Fitting a nanobody to a Nif11 domain from Acaryochloris

This site posed a mixed chemical problem. Its helices and loops put leucine, isoleucine and alanine side chains right beside acidic and basic ones, so a binder had to cover greasy surface without leaving polar groups stranded. The target was a Nif11 domain-containing protein from Acaryochloris, possibly just one domain of it, and the binder was a 120-residue nanobody. Every structure and binding effect here was predicted by computer, and nothing was measured.

Target sequence: MSSSSLLLSRKDALHILSEERGRSPAHPLDPSLISKWCADLGFASGLQEFDEAQMAQLRAMNQHYFQGGSRIELLEKMRNPKWYQSPN

Starting nanobody: QVQLQESGGGLVQAGGSLRLSCAASGSISSIFIMGWYRQAPGKQRELVAAITVTGSTKYANSVKGRFTISRDNAANTVYLQMNSLKPEDTAVYYCNVKAATPSGGFADYWGQGTQVTVSS

Numbering runs sequentially along each chain, not by an antibody scheme. Mutations were always in the nanobody, and each design was built on the best design so far.

When lysine 58 to glycine, serine 103 to threonine and glycine 105 to serine were introduced, the predicted complex was far weaker. In CDR2, Lys58 had lain against the target's Ser5 and Leu6, hydrogen bonding to the Ser5 backbone. In CDR3, Ser103 had grazed target Gln85, and the Gly105 backbone had bonded to target Arg59. The variant had no reliable binding mode, so the cause stayed unclear.

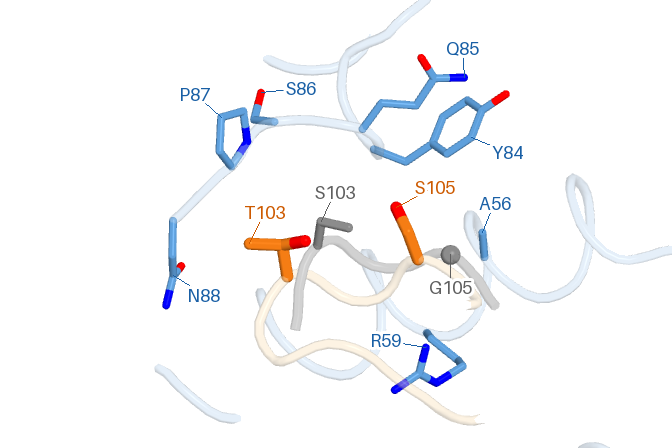
Serine 103 to threonine and glycine 105 to serine near target Arg59 and Gln85, with old side chains gray, new ones orange and target residues blue. Throughout, dashed lines are the polar contacts of just the one model drawn; the text follows the consensus of the predictions, so the two can differ.

By the calculations, valine 53 to threonine with alanine 100 to threonine appeared to compromise binding. Val53 in CDR2 had nestled against the target's Asp12, His15 and Ile16, whereas the more polar threonine kept only His15. Thr100 leaned on target Arg59, but the nanobody shifted and its Thr54 lost a backbone hydrogen bond to Asp12. Position 53 may have needed a fully nonpolar side chain.

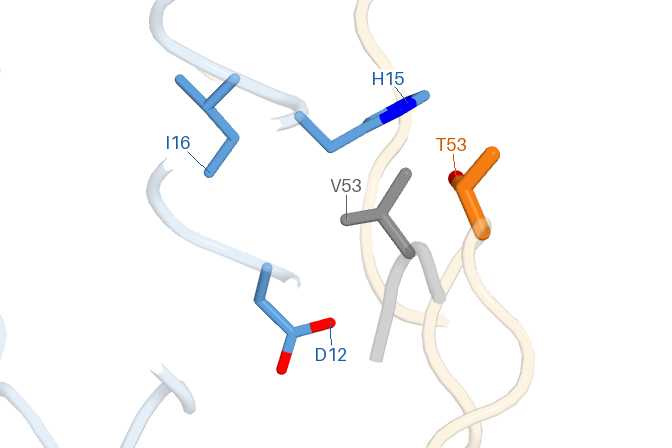
Valine 53 to threonine, with target Asp12, His15 and Ile16.

For threonine 54 to valine, serine 56 to glycine and lysine 98 to glutamate, the predicted change in binding was a decrease. Thr54 had hydrogen bonded to target Asp12 through both side chain and backbone, Ser56 had skimmed that aspartate, and Lys98 in CDR3 had formed a salt bridge with target Glu52. No dependable structure emerged, though losing a hydroxyl and reversing a charge were both plausible causes.

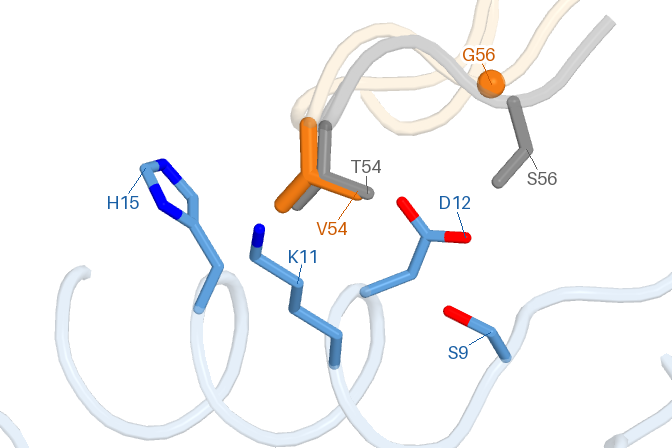
Threonine 54 to valine and serine 56 to glycine, with target Ser9, Lys11, Asp12 and His15.

Relative to the best design so far, threonine 54 to aspartate, lysine 98 to valine and threonine 101 to tyrosine greatly weakened the predicted association. The variant could not be placed with confidence. Asp54 would have faced the like charge of target Asp12, Val98 could form no salt bridge, and Tyr101 added bulk where threonine had only brushed target Arg59.

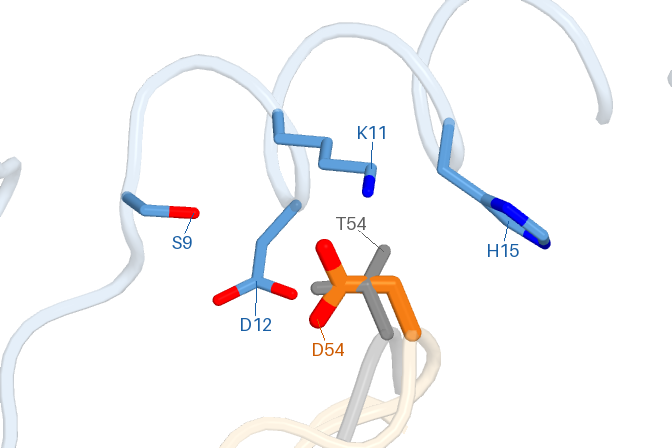
Threonine 54 to aspartate, with target Lys11, Asp12 and His15.

The thing to know about threonine 52 to serine with proline 102 to serine is that they left the modelled interaction about the same. Ser52 gave up threonine's close fit against the target's Leu8 and Asp12 but kept the hydrogen bond to Asp12, suggesting that the hydroxyl mattered more than the methyl. Position 102 made no lasting contact either way.

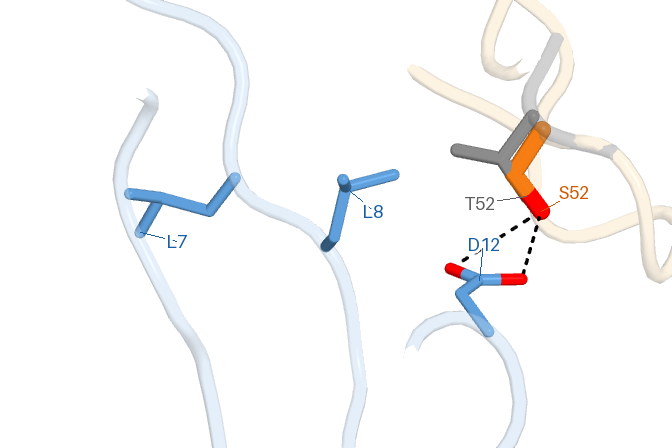
Threonine 52 to serine, with target Leu8 and Asp12.

With isoleucine 33 to leucine, threonine 52 to valine and alanine 100 to phenylalanine, the computed complex was weaker. Leu33 in CDR1 kept target Leu6 but lost Leu8. Val52 filled threonine's space without its hydrogen bond to target Asp12. Phe100 reached the target's Ile16 and Arg59, and Ser56 picked up a bond to Asp12, but the nanobody moved and its Phe32 came off Arg59.

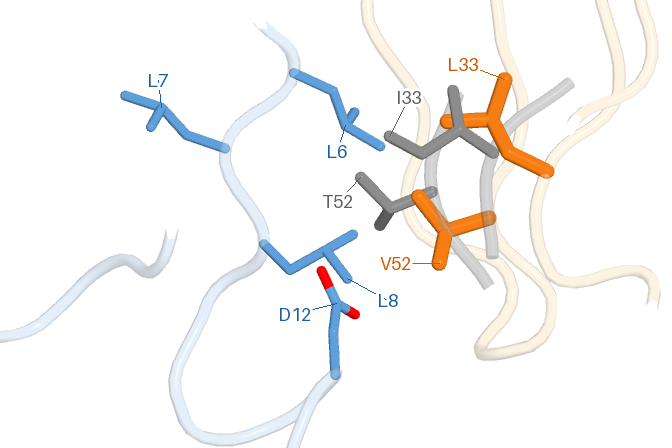
Threonine 52 to valine and isoleucine 33 to leucine, with target Leu6, Leu8 and Asp12.

In the model, glycine 104 to phenylalanine appeared to boost binding, and it was carried forward. Glycine had offered only a backbone hydrogen bond to target Arg59. Phenylalanine kept that and laid its ring across the target's Ala56, Arg59, Ala60, Gln63 and Pro87, probably burying previously unused surface. The nanobody's Phe106 also gained a backbone bond to target Glu52, while the Lys98 salt bridge disappeared and so seemed dispensable.

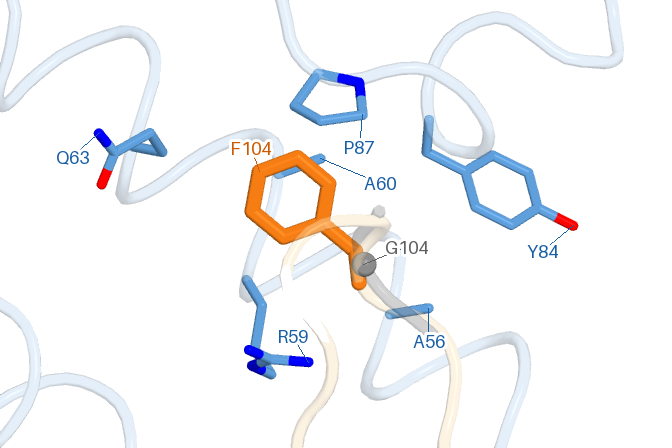
Glycine 104 to phenylalanine, with target Ala56, Arg59, Ala60, Gln63 and Pro87.

For threonine 54 to asparagine, tyrosine 59 to valine and lysine 98 to tyrosine, predicted binding showed a large decrease. Thr54 had been seated against the target's Lys11, Asp12 and His15, while Tyr59 had no steady contact and Lys98 now merely grazed target Leu6. Without a trustworthy structure, the loss could not be assigned.

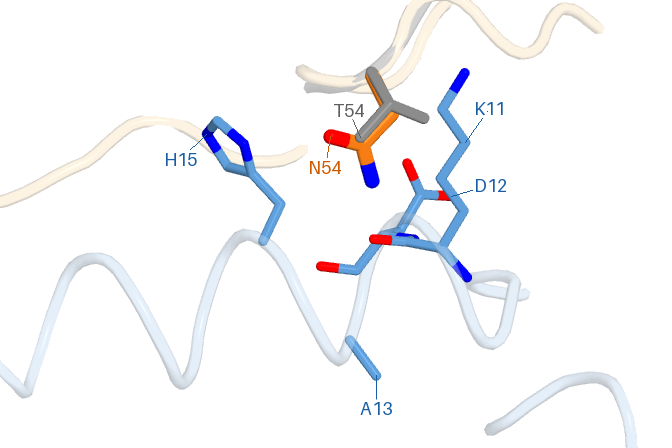
Threonine 54 to asparagine, laid onto the earlier design's pose, with target Lys11, Asp12 and His15.

Against the best design so far, tyrosine 59 to aspartate, lysine 98 to tyrosine and phenylalanine 106 to tyrosine sharply weakened the modelled association. Tyr106 held on to target Glu52 but lost Leu8 and Met55, perhaps because its hydroxyl suited those nonpolar neighbours poorly. Tyr98 only skimmed the target's Ser3 and Ser4, and Asp59 made no steady contact. These changes did not fully explain so large a drop.

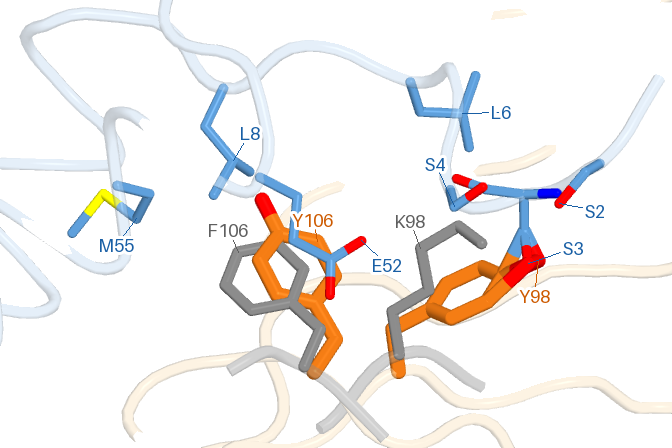
Phenylalanine 106 to tyrosine and lysine 98 to tyrosine, with target Ser3, Ser4, Leu8, Glu52 and Met55.

The point about threonine 52 to serine with valine 53 to isoleucine is that they strengthened the predicted interaction, and both were kept. Ser52 again preserved the hydrogen bond to target Asp12. Ile53 met the same Asp12, His15 and Ile16 as valine had, with an extra carbon. Fuller packing there was a reasonable explanation, although isoleucine was not tested alone.

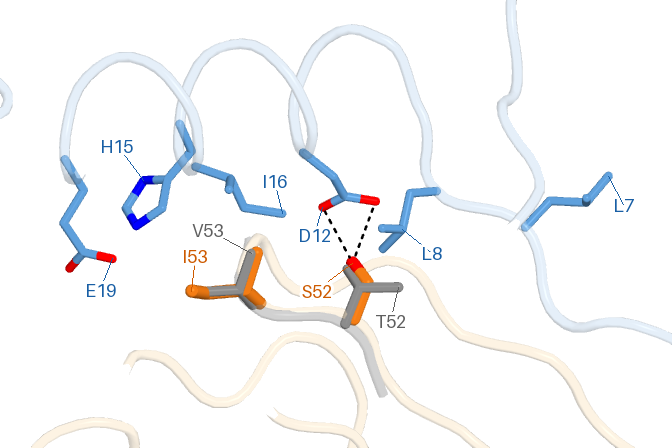
Valine 53 to isoleucine and threonine 52 to serine, with target Asp12, His15 and Ile16.

When proline 102 to arginine was introduced, the modelled complex was essentially no different. Proline had made no lasting contact and arginine only brushed target Asn88, so this CDR3 position probably lay outside the working interface.

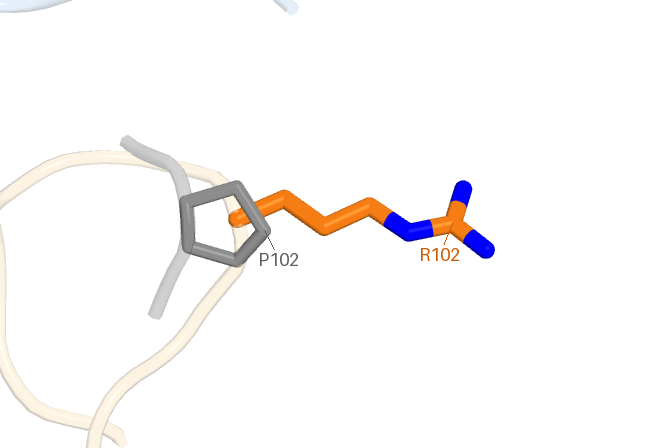
Proline 102 to arginine, with no target residue close enough to draw.

By prediction, alanine 50 to methionine with serine 52 to glycine appeared to compromise binding severely. Met50 in CDR2 touched target Leu6 just as alanine had, while Gly52 lost the hydrogen bond to target Asp12. Ser56 bonded to that aspartate instead, but the nanobody's Thr54 loosened against it and Phe32 left target Leu8. Crowding and the missing hydroxyl may both have contributed.

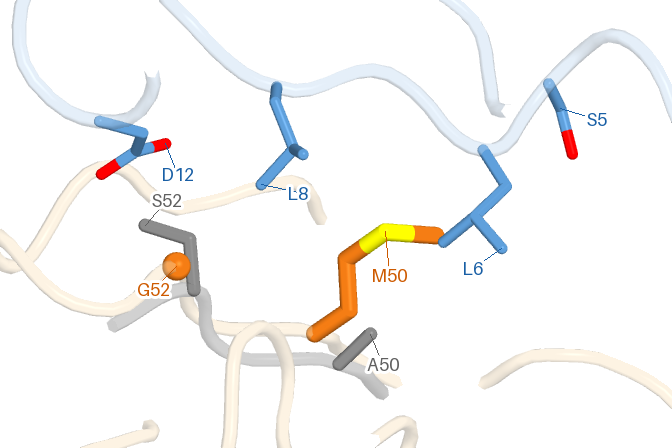
Alanine 50 to methionine and serine 52 to glycine, with target Leu6, Leu8 and Asp12.

For serine 52 to threonine, serine 103 to glycine and phenylalanine 106 to methionine, the computed change in binding was negligible. Thr52 kept the bond to target Asp12 and added contact with Leu6 and Leu8. Met106 retained the target's Glu52 and Met55 but not Leu8, position 103 stayed peripheral, and Thr101 lost a backbone bond to target Arg59. Gains and losses may have cancelled.

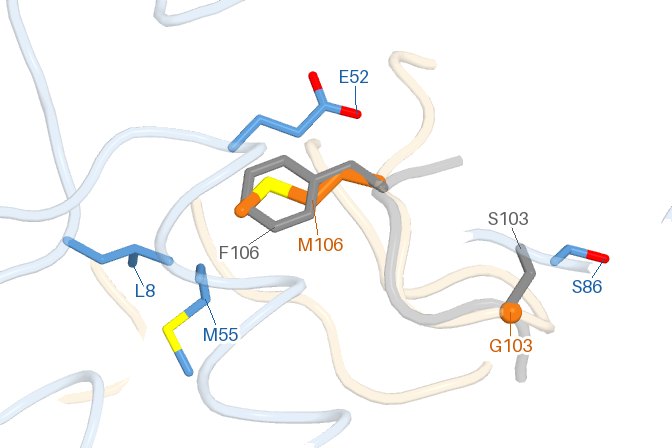
Phenylalanine 106 to methionine and serine 103 to glycine, with target Leu8, Glu52, Met55 and Ser86.

Compared with the best design so far, serine 56 to asparagine with alanine 100 to glycine strengthened the predicted association, and both were retained. Asparagine's longer side chain turned a glancing contact with target Ser9 into a hydrogen bond. Lys58 also gained a bond to the backbone of target Ser4 and contact with Leu6. Gly100, like alanine, hardly met target Arg59, so the visible gains lay in CDR2.

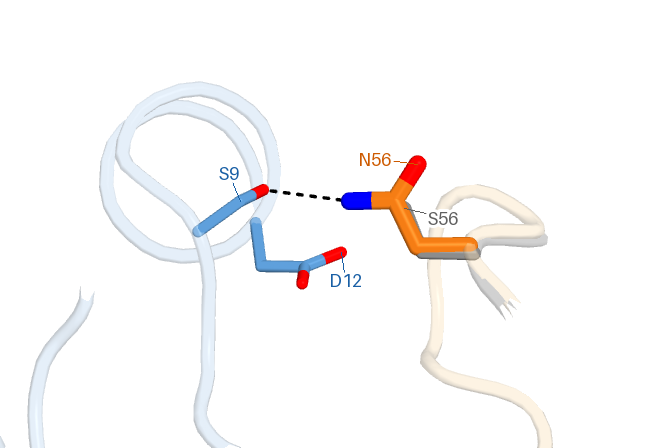
Serine 56 to asparagine, with target Ser9 and Asp12.

The thing about alanine 99 to glutamate, serine 103 to asparagine and phenylalanine 106 to methionine is that they strengthened the computed interaction, and all were carried forward. The contacts did not explain why. Glu99 had no steady partner, Asn103 grazed target Tyr84 as serine had, and Met106 kept its contact and backbone bond with target Glu52 while losing Leu8.

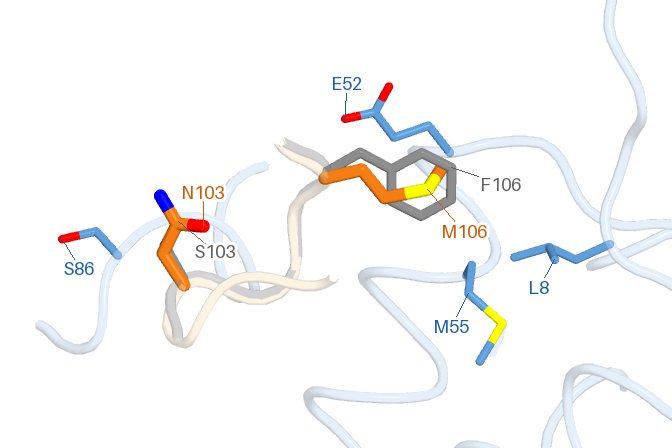
Phenylalanine 106 to methionine and serine 103 to asparagine, with target Leu8, Glu52, Met55 and Ser86.

Once serine 52 to glycine and glycine 100 to serine were introduced, the predicted complex was weaker. Position 100 remained marginal, but Gly52 again lost the hydrogen bond to target Asp12 and Thr54 again loosened there, while Lys58 left target Leu6. A new bond from Asn56 to Asp12 apparently could not compensate.

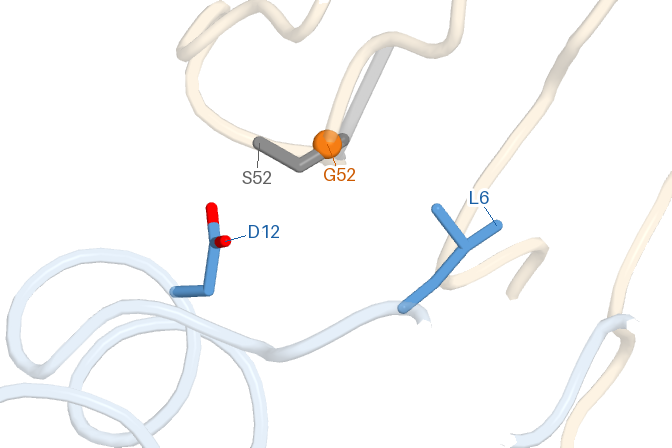
Serine 52 to glycine, with target Leu6 and Asp12.

In the calculations, isoleucine 51 to leucine with threonine 54 to asparagine appeared to impair binding. Leu51 lost a faint contact with target Leu6. Asn54 made new hydrogen bonds to the target's His15 and Lys11 backbone but gave up the side-chain bond to Asp12. The nanobody's Ile53 also left target Ile16, and Ser30 lost its bond to target Glu19. The new bonds seemed a poor trade.

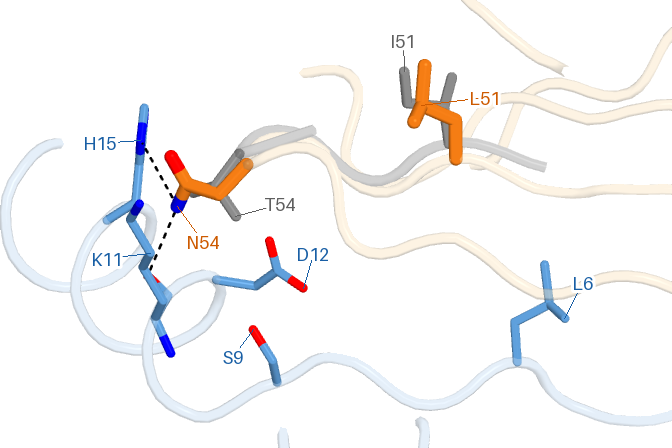
Threonine 54 to asparagine and isoleucine 51 to leucine, with target Leu6, Lys11, Asp12 and His15.

For threonine 57 to tyrosine, the predicted change in binding was about nil. Both side chains only skimmed target Leu6, so the added ring in CDR2 seemingly found nothing useful to cover.

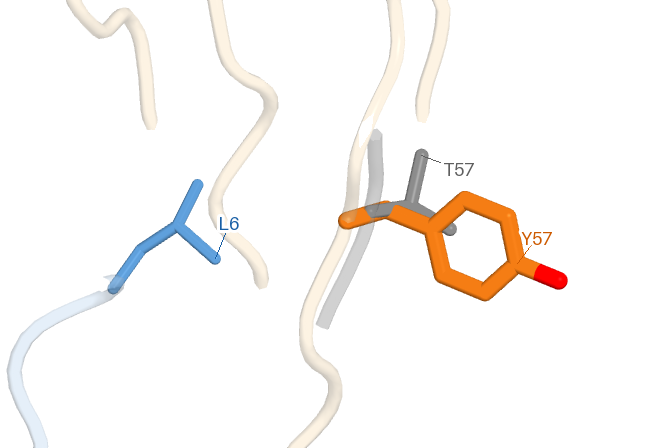
Threonine 57 to tyrosine, with target Leu6.

Relative to the best design so far, alanine 50 to lysine with threonine 54 to alanine weakened the modelled association. Lys50 lost alanine's contact with target Leu6, an unsuitable partner for a charge. Ala54 kept the backbone bond to target Asp12 but lost the side-chain bond and the His15 contact. Met106 also lost its backbone bond to target Glu52.

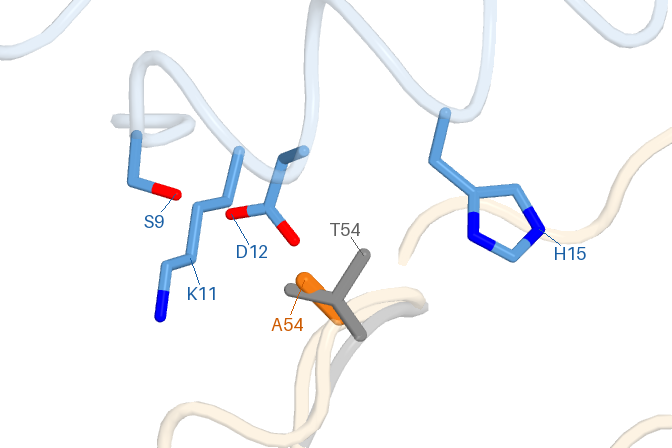
Threonine 54 to alanine, with target Lys11, Asp12 and His15.

The best design overall carried Ser52, Ile53, Asn56, Glu99, Gly100, Asn103, Phe104 and Met106. It was predicted to bind far better than the start, with a confidently modelled interface, although the bond from Asn56 to target Ser9 was not a steady feature of it.

Final nanobody: QVQLQESGGGLVQAGGSLRLSCAASGSISSIFIMGWYRQAPGKQRELVAAISITGNTKYANSVKGRFTISRDNAANTVYLQMNSLKPEDTAVYYCNVKEGTPNFGMADYWGQGTQVTVSS

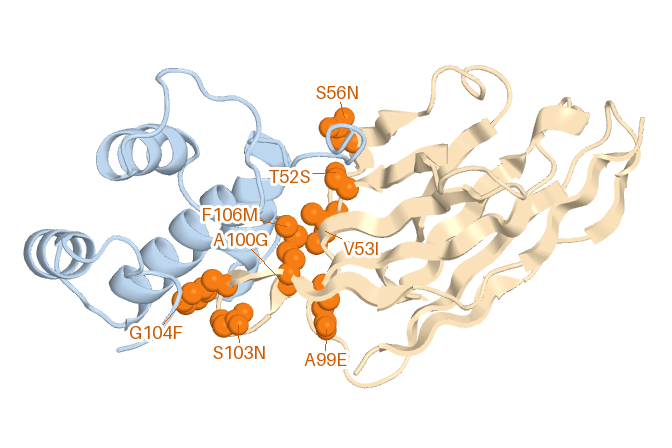
The final complex, with the target pale blue, the nanobody pale orange and side chains that differ from the start as orange spheres.

The predictions favored hydroxyl side chains around target Asp12, meaning serine or threonine at nanobody position 52 and threonine at 54, with nonpolar isoleucine at 53 against the target's His15 and Ile16. They favored Phe104 over the target's Ala56, Arg59, Ala60 and Gln63, the only gain traced to a single mutation. Nearby, CDR3 backbone bonds held target Arg59 and Glu52, with methionine or phenylalanine acceptable at 106. The nanobody's Phe32, Ile33 and small Ala50 covered the target's Leu6 and Leu8, while Lys58 gripped the backbone of target Ser3 to Ser5.

The predictions argued against dropping the hydroxyl at 52, replacing Thr54 or Lys98, making 53 polar, enlarging 50 or putting tyrosine at 106, though each was tried only alongside other mutations. Larger side chains at the peripheral positions 57 and 102 brought no predicted benefit.